The nanobody covers a largely helical surface of an ArsR family transcriptional regulator from Actinomycetes, along with a connecting loop and a small patch of strand. This surface mixes leucines and alanines with charged side chains and exposed backbone.

Target: MTQHTATRDTAPGAPGPEASGAARCPADGTVPGQDGQDGQEVAELSPAVHAFLKALASPARQRVMLLFARGAELTVGQVAEATGLAQPRASEQLAELRRGGILTSRKDGKTVLHRADKRASAAALAELQAYLQHCC

Starting nanobody: EVQLVESGGGLVQPGGSLTLSCAASGSTSSINLMAWYRQAPGKKRELVAGIFKGGTAYYMDSVKGRFTISRDNAKNSVYLQMNSLRAEDTAVYYCAAISYDSLGRGTFYWGQGTLVTVSS

A model of the two together, with the target as the first chain:
Amino acid sequence: MTQHTATRDTAPGAPGPEASGAARCPADGTVPGQDGQDGQEVAELSPAVHAFLKALASPARQRVMLLFARGAELTVGQVAEATGLAQPRASEQLAELRRGGILTSRKDGKTVLHRADKRASAAALAELQAYLQHCC
Amino acid sequence: EVQLVESGGGLVQPGGSLTLSCAASGSTSSINLMAWYRQAPGKKRELVAGIFKGGTAYYMDSVKGRFTISRDNAKNSVYLQMNSLRAEDTAVYYCAAISYDSLGRGTFYWGQGTLVTVSS
Repeated sequence: MTQHTATRDTAPGAPGPEASGAARCPADGTVPGQDGQDGQEVAELSPAVHAFLKALASPARQRVMLLFARGAELTVGQVAEATGLAQPRASEQLAELRRGGILTSRKDGKTVLHRADKRASAAALAELQAYLQHCC
Repeated sequence: EVQLVESGGGLVQPGGSLTLSCAASGSTSSINLMAWYRQAPGKKRELVAGIFKGGTAYYMDSVKGRFTISRDNAKNSVYLQMNSLRAEDTAVYYCAAISYDSLGRGTFYWGQGTLVTVSS
């Protein structure tokens, strides 16, 4: 039972105590006597959210994402054709979108089909929103 | 099944303008992307510009600022306004569309092409 570890939470800032969930703003504050006392507790975005933001941060990848509206499933070759990317570059963009949780893939025989990963994307977005509401 | 019919090609002088049109018919409600490609003699077919159903357009660097793609979803048509034409724009221009079947698989459809010649 230690499911009560919130924790991880939130730990030490400067002062200013304030309530933090998973997120910590720089230079803010909080109180000693526990783990993380000196007024500073800084939460970083999880690796999943970091990968999600990195995947979104490219205009080229944003255009690739538009191809996957409405449950579309596409091969690397179809993405390359639609975007004008060489196939190795299209493959790299799709891999980054998979690492970011925006796309997933499945095999269908020897073919790999990519599609939007709505659950992973929704989870990353919810975590980011919670971070921003507590940090800032 | 989607059919694409291009029109508007022709002979034009350098610096001139031309508008290409492409009308889609058949199963058009599932078309997401419409695009123009071109193929010059002895070269590979290359993308020129594309436009998504929601209106987001994109262009290859060689035509940015000179070409404008637009789309009329009610008429299932896409247009390419080509300005400041240069000899290197001479090519057969192909309209293309990506449509998705009931399983979500994408299929490319191609028109027969329309010739644009830019020559003094």

All structures, and all verdicts on whether an edit helps, hurts or preserves binding, are computed rather than measured. Residues are numbered sequentially along each chain, not by an antibody scheme. Each round edits the parent sequence, the best design so far.

## Round 1

The N32→F + Y100→R variant, set against the parent sequence, is predicted to be a weaker binder. In the parent, N32 in CDR1 hydrogen-bonds to the backbone of target L66, while Y100 in CDR3 bonds to the backbone of target L67 and rests against A72. The variant cannot be placed reliably, so neither edit can be singled out, and both are dropped.

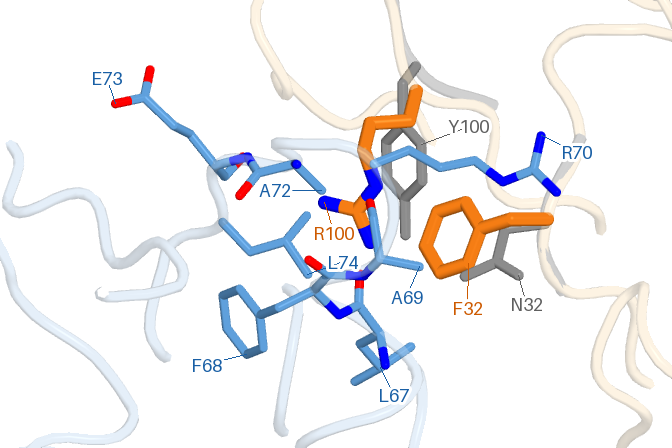
N32→F + Y100→R laid onto the parent's pose by target L67 to R70 and A72 to L74, with old side chains gray, new ones orange and target residues blue. In every panel, a dashed line is a polar contact in that particular model; some don't hold up in repeat predictions, and the text doesn't count them.

## Round 2

S30→G + K53→R is a predicted gain for binding. Position 30 in CDR1 makes no lasting contact as either residue, and position 53 in CDR2 keeps a positive charge near target R70. The contacts do not explain the gain or show which edit supplies it. Both enter the parent sequence.

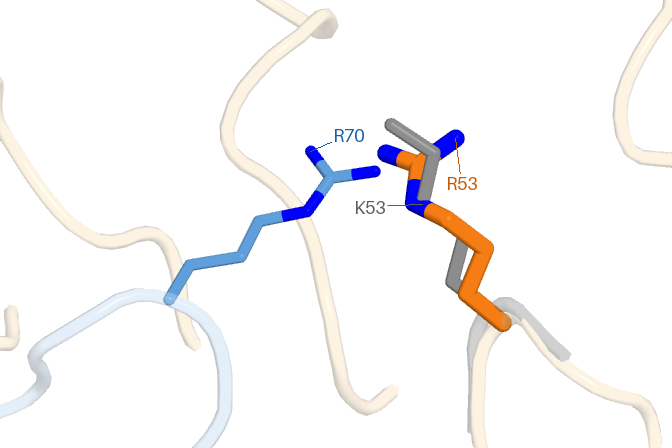
K53→R beside target R70.

## Round 3

The model suggests that Y58→W leaves affinity far lower than before. Y58 in CDR2 lies against target R63 and hydrogen-bonds to the backbone of A82. Tryptophan is bulkier and lacks the hydroxyl, which may explain why the variant finds no dependable binding position. Y58 stays.

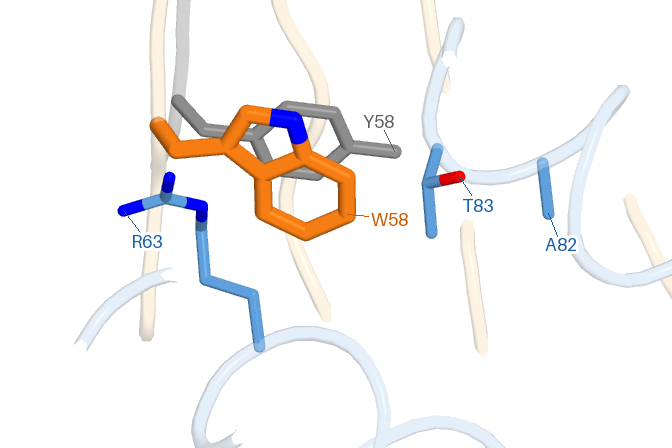
Y58→W with target R63, A82 and T83.

## Round 4

Introducing Y58→T + G104→H sharply lowers predicted affinity, and the binder's placement becomes uncertain. Threonine is probably too short to span target R63 and A82 as tyrosine does. G104 in CDR3 forms a backbone-to-backbone hydrogen bond with target E73, a close approach that histidine could disturb. Either edit may be responsible, and neither is kept.

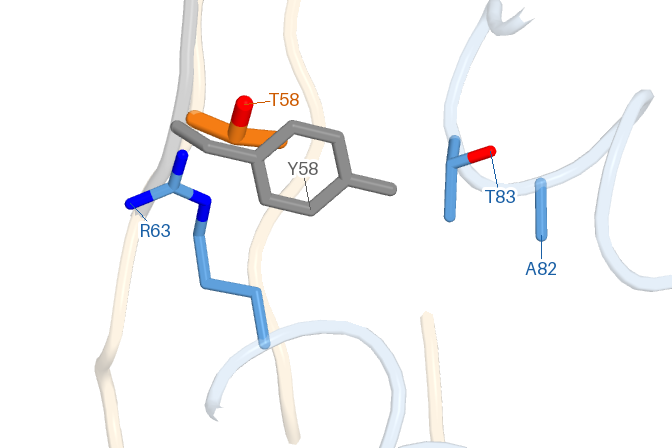
Y58→T laid onto the parent's pose near target R63, A82 and T83.

## Round 5

The R105→K + F108→Y variant is modelled as a much weaker binder than the parent sequence. In CDR3, R105 forms a salt bridge with target D108 and leans on L113, while binder F108 covers target Q78, E81 and A82. Although the edits preserve charge and aromatic character, no clear binding arrangement emerges. The parent is unchanged.

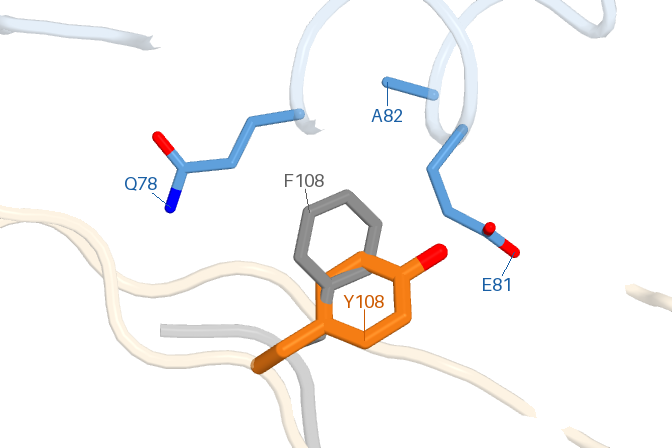
F108→Y overlaid on the parent's pose at target Q78, E81 and A82.

## Round 6

T56→V is a large computed loss for binding. Both side chains at this CDR2 position contact target L66, but with valine the binder shifts on the target. Valine replaces threonine's hydroxyl with a methyl group, so the hydroxyl may help shape or solvate the loop, though the contacts do not show this. T56 stays.

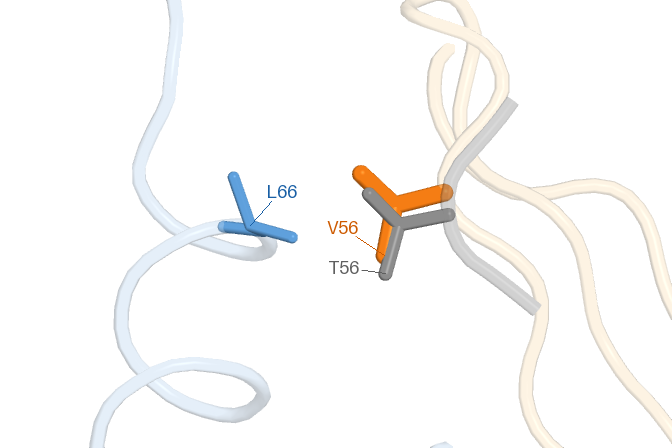
T56→V next to target L66.

## Round 7

The model suggests that F108→T leaves affinity much lower than before. A small polar side chain probably cannot replace the broad ring lying across target Q78, E81 and A82, and the variant has no well-defined placement. The binder keeps F108.

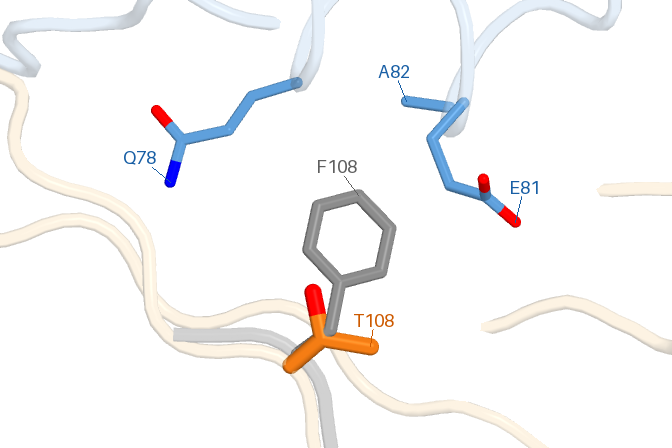
F108→T laid onto the parent's pose at target Q78, E81 and A82.

## Round 8

Introducing Y100→D + R105→K greatly lowers expected affinity and leaves no trustworthy structure of the complex. Aspartate removes the ring next to target A72 and, when charged, cannot donate a hydrogen bond to the L67 backbone. Lysine offers a shorter reach toward target D108. These possible costs cannot be separated, and both edits are discarded.

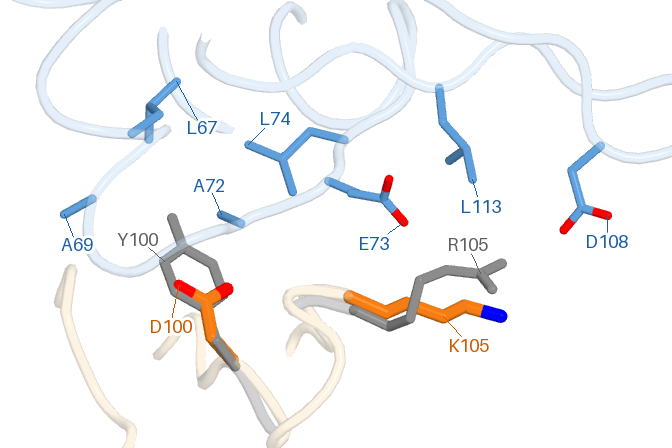
Y100→D + R105→K overlaid on the parent's pose with target L67, A69, A72, E73, L74, D108 and L113.

## Round 9

The Y100→F variant, set against the parent sequence, is predicted to be a far weaker binder. The ring still meets target A72 and also reaches L74, but the hydrogen bond to the L67 backbone disappears. Since only the hydroxyl is removed, that bond appears to supply something that nonpolar contact cannot replace. Y100 stays.

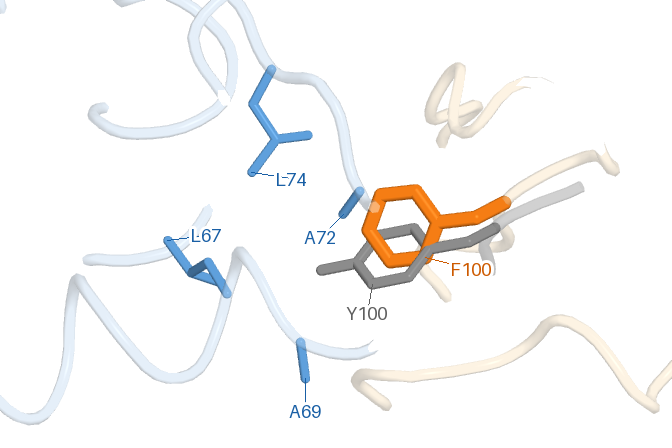
Y100→F among target L67, A69, A72 and L74.

## Round 10

N32→M is a computed gain for binding. Asparagine's hydrogen bond to the backbone of target L66 gives way to methionine lying against target R70. A flexible nonpolar chain may suit the hydrocarbon part of that arginine, and it is cheaper to remove from water than an amide. The rigid phenylalanine of round 1 came with another edit, so it offers no clean comparison. M32 joins the parent sequence.

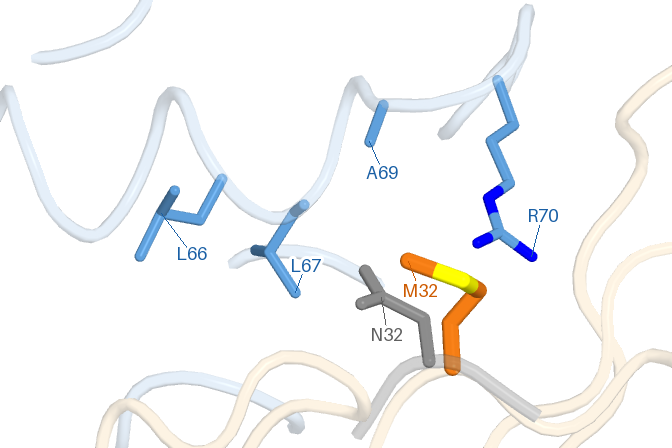
N32→M with target L66, L67, A69 and R70.

## Round 11

The model suggests that R105→L leaves affinity far below the parent's. Binder R105 at this stage forms salt bridges with target E73 and D108 and contacts L113, despite the like charge of target R106 nearby. Leucine would remove that repulsion but also the salt bridges, and the variant cannot be positioned with confidence. The attraction seems to matter more, and R105 stays.

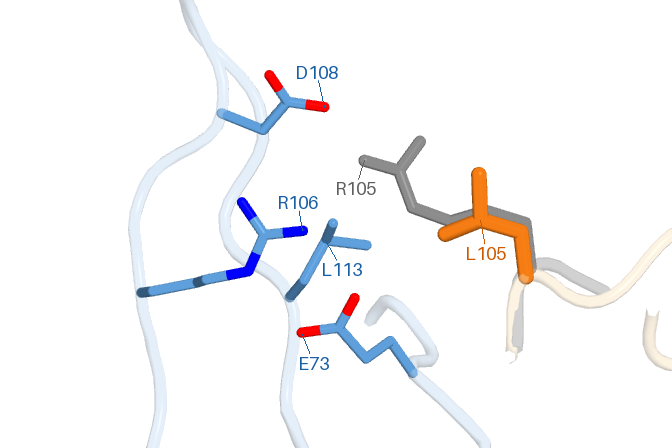
R105→L with target E73, R106, D108 and L113.

## Round 12

Introducing R53→L + Y100→F steeply lowers predicted affinity and leaves the binding geometry unresolved. Leucine removes a positive charge near target R70, but any benefit fails to rescue the pair. Y100→F was already costly alone, so this says little about position 53. Neither edit is carried forward.

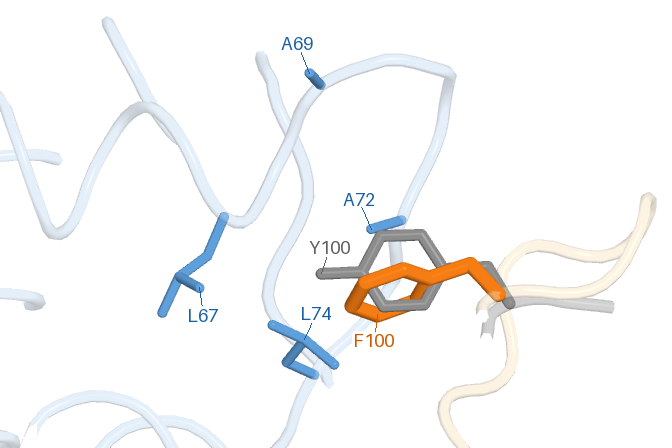
Y100→F near target L67, A69, A72 and L74.

## Round 13

The L33→I + F108→Y variant is expected to bind much more weakly than the parent sequence. Binder L33 in CDR1 and F108 both sit against target A82, so altered branching and an added hydroxyl could disturb the same patch. Without a reliable placement this remains conjecture. Both edits are dropped.

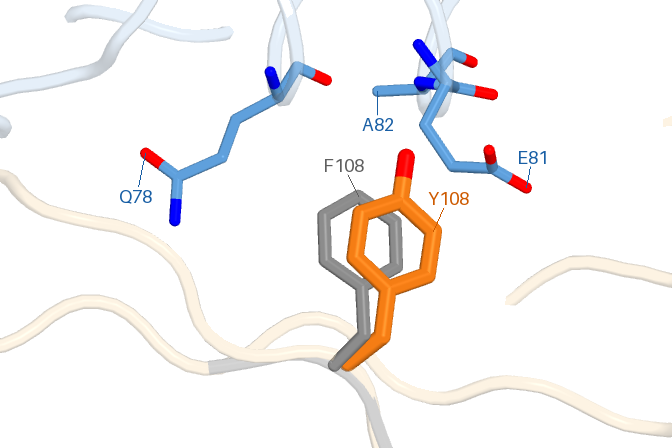
F108→Y laid onto the parent's pose beside target Q78, E81 and A82.

## Round 14

F108→Y alone is a large predicted loss for binding, again with no settled arrangement on the target. The fit against target Q78, E81 and A82 may leave neither room nor a partner for a hydroxyl. This edit could account for rounds 5 and 13, although that does not clear the edits paired with it. The parent is unchanged.

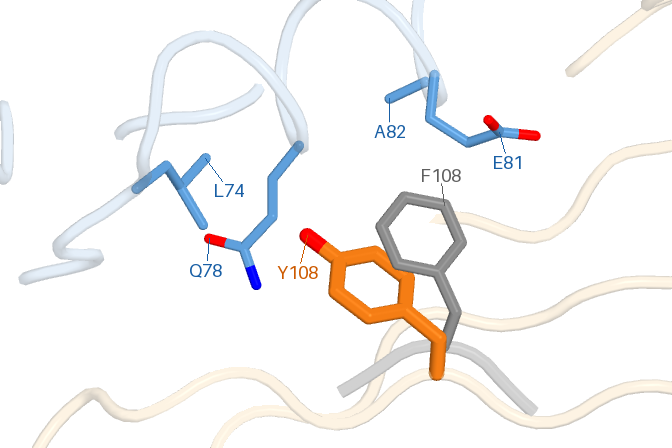
F108→Y overlaid on the parent's pose with target L74, Q78, E81 and A82.

## Round 15

The model suggests that I98→L leaves affinity higher than before. Isoleucine at this CDR3 position has no persistent target contact, whereas leucine just grazes target L67 and A82. Moving the branch farther from the backbone may fill space better or help seat the loop, but such light contact explains little. L98 enters the parent sequence.

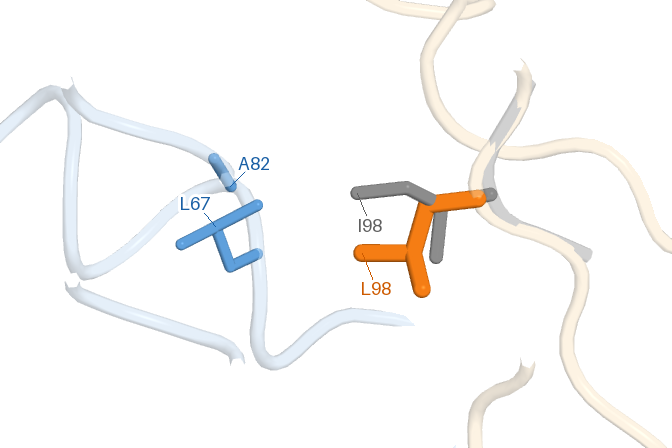
I98→L with target L67 and A82.

## Round 16

Introducing L103→S keeps predicted affinity about where it was. Both residues only brush target G71 and E73, which suggests that this CDR3 side chain contributes little. The parent retains L103.

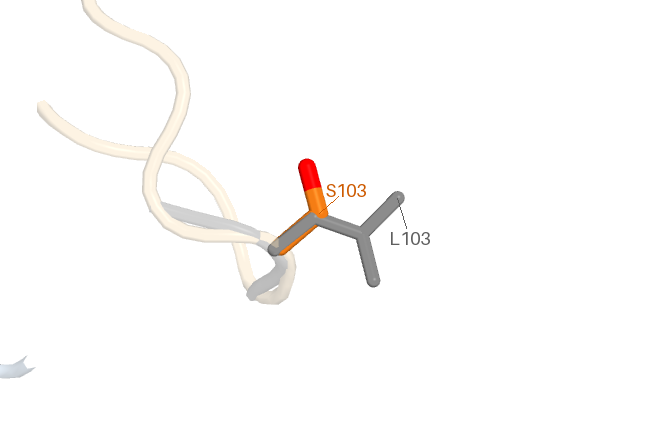
L103→S, with no target residue close enough to be drawn.

## Round 17

The Y58→P variant, set against the parent sequence, is computed to be a weaker binder. Proline maintains contact with target R63 but loses the hydrogen bond to the A82 backbone. Together with the tryptophan and threonine variants, this suggests that the site favors a hydroxyl held at tyrosine's reach. Y58 stays.

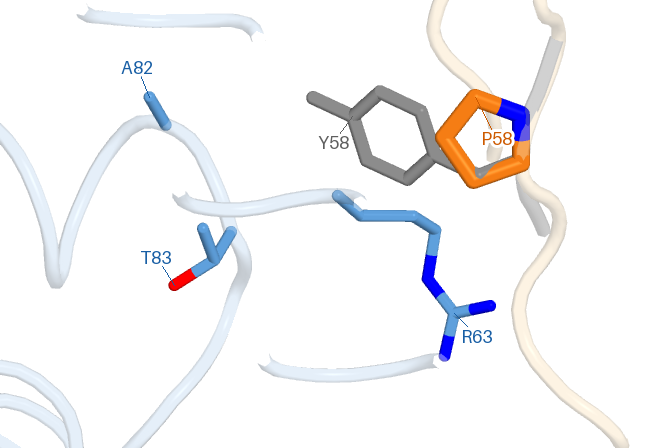
Y58→P near target R63, A82 and T83.

## Round 18

F108→H is a large modelled loss for binding. Histidine keeps the contact with target E81 but loses Q78 and A82, and binder R105 also comes away from target L113. The smaller, more polar ring may therefore unsettle other parts of CDR3. The edit is not kept.

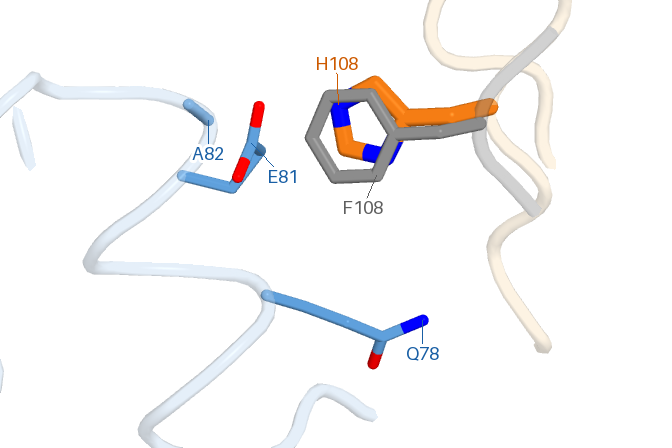
F108→H with target Q78, E81 and A82.

## The best design

The top-ranked variant carries S30→G + N32→M + K53→R + I98→L and is predicted to bind far better than the starting nanobody.

Sequence: EVQLVESGGGLVQPGGSLTLSCAASGSTSGIMLMAWYRQAPGKKRELVAGIFRGGTAYYMDSVKGRFTISRDNAKNSVYLQMNSLRAEDTAVYYCAALSYDSLGRGTFYWGQGTLVTVSS

Its interface is modelled with confidence. In this structure M32 lies against target A69 rather than R70, Y100 reaches target L74 as well as A72, and neither G30 nor L98 makes a steady contact.

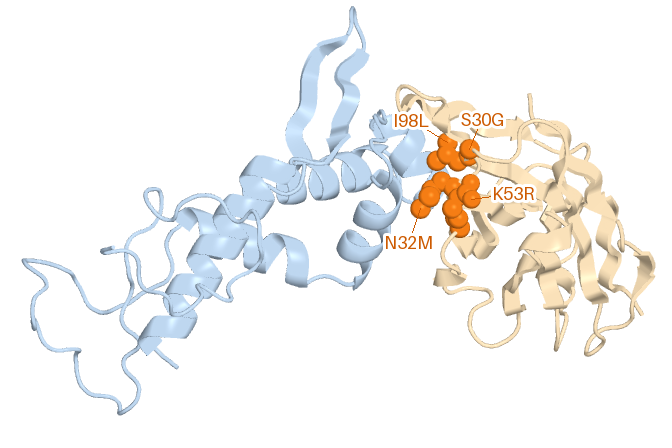
The whole complex, with the target pale blue, the binder pale orange and side chains that differ from the start shown as orange spheres.

## What this target wants

The predictions favor closely fitted aromatic residues: tyrosines at binder positions 58 and 100, hydrogen-bonding to the target backbone at A82 and L67, and phenylalanine at 108, lying across target Q78, E81 and A82. They also favor arginine at 105, facing target D108 and L113, and threonine at 56, beside target L66. Binder L33, Y37, L47, F52 and W110 and the backbones of G104 and G106 complete the interface, though none is tested alone.

Around this core, methionine is preferred to asparagine at 32 and leucine to isoleucine at 98. G30 and R53 are supported only as a pair, and position 103 accepts leucine or serine. The predictions argue against removing the charge at 105 or replacing the key rings, even with close relatives. Taking a hydroxyl from Y100 or T56, or adding one to F108, each carries a large predicted cost.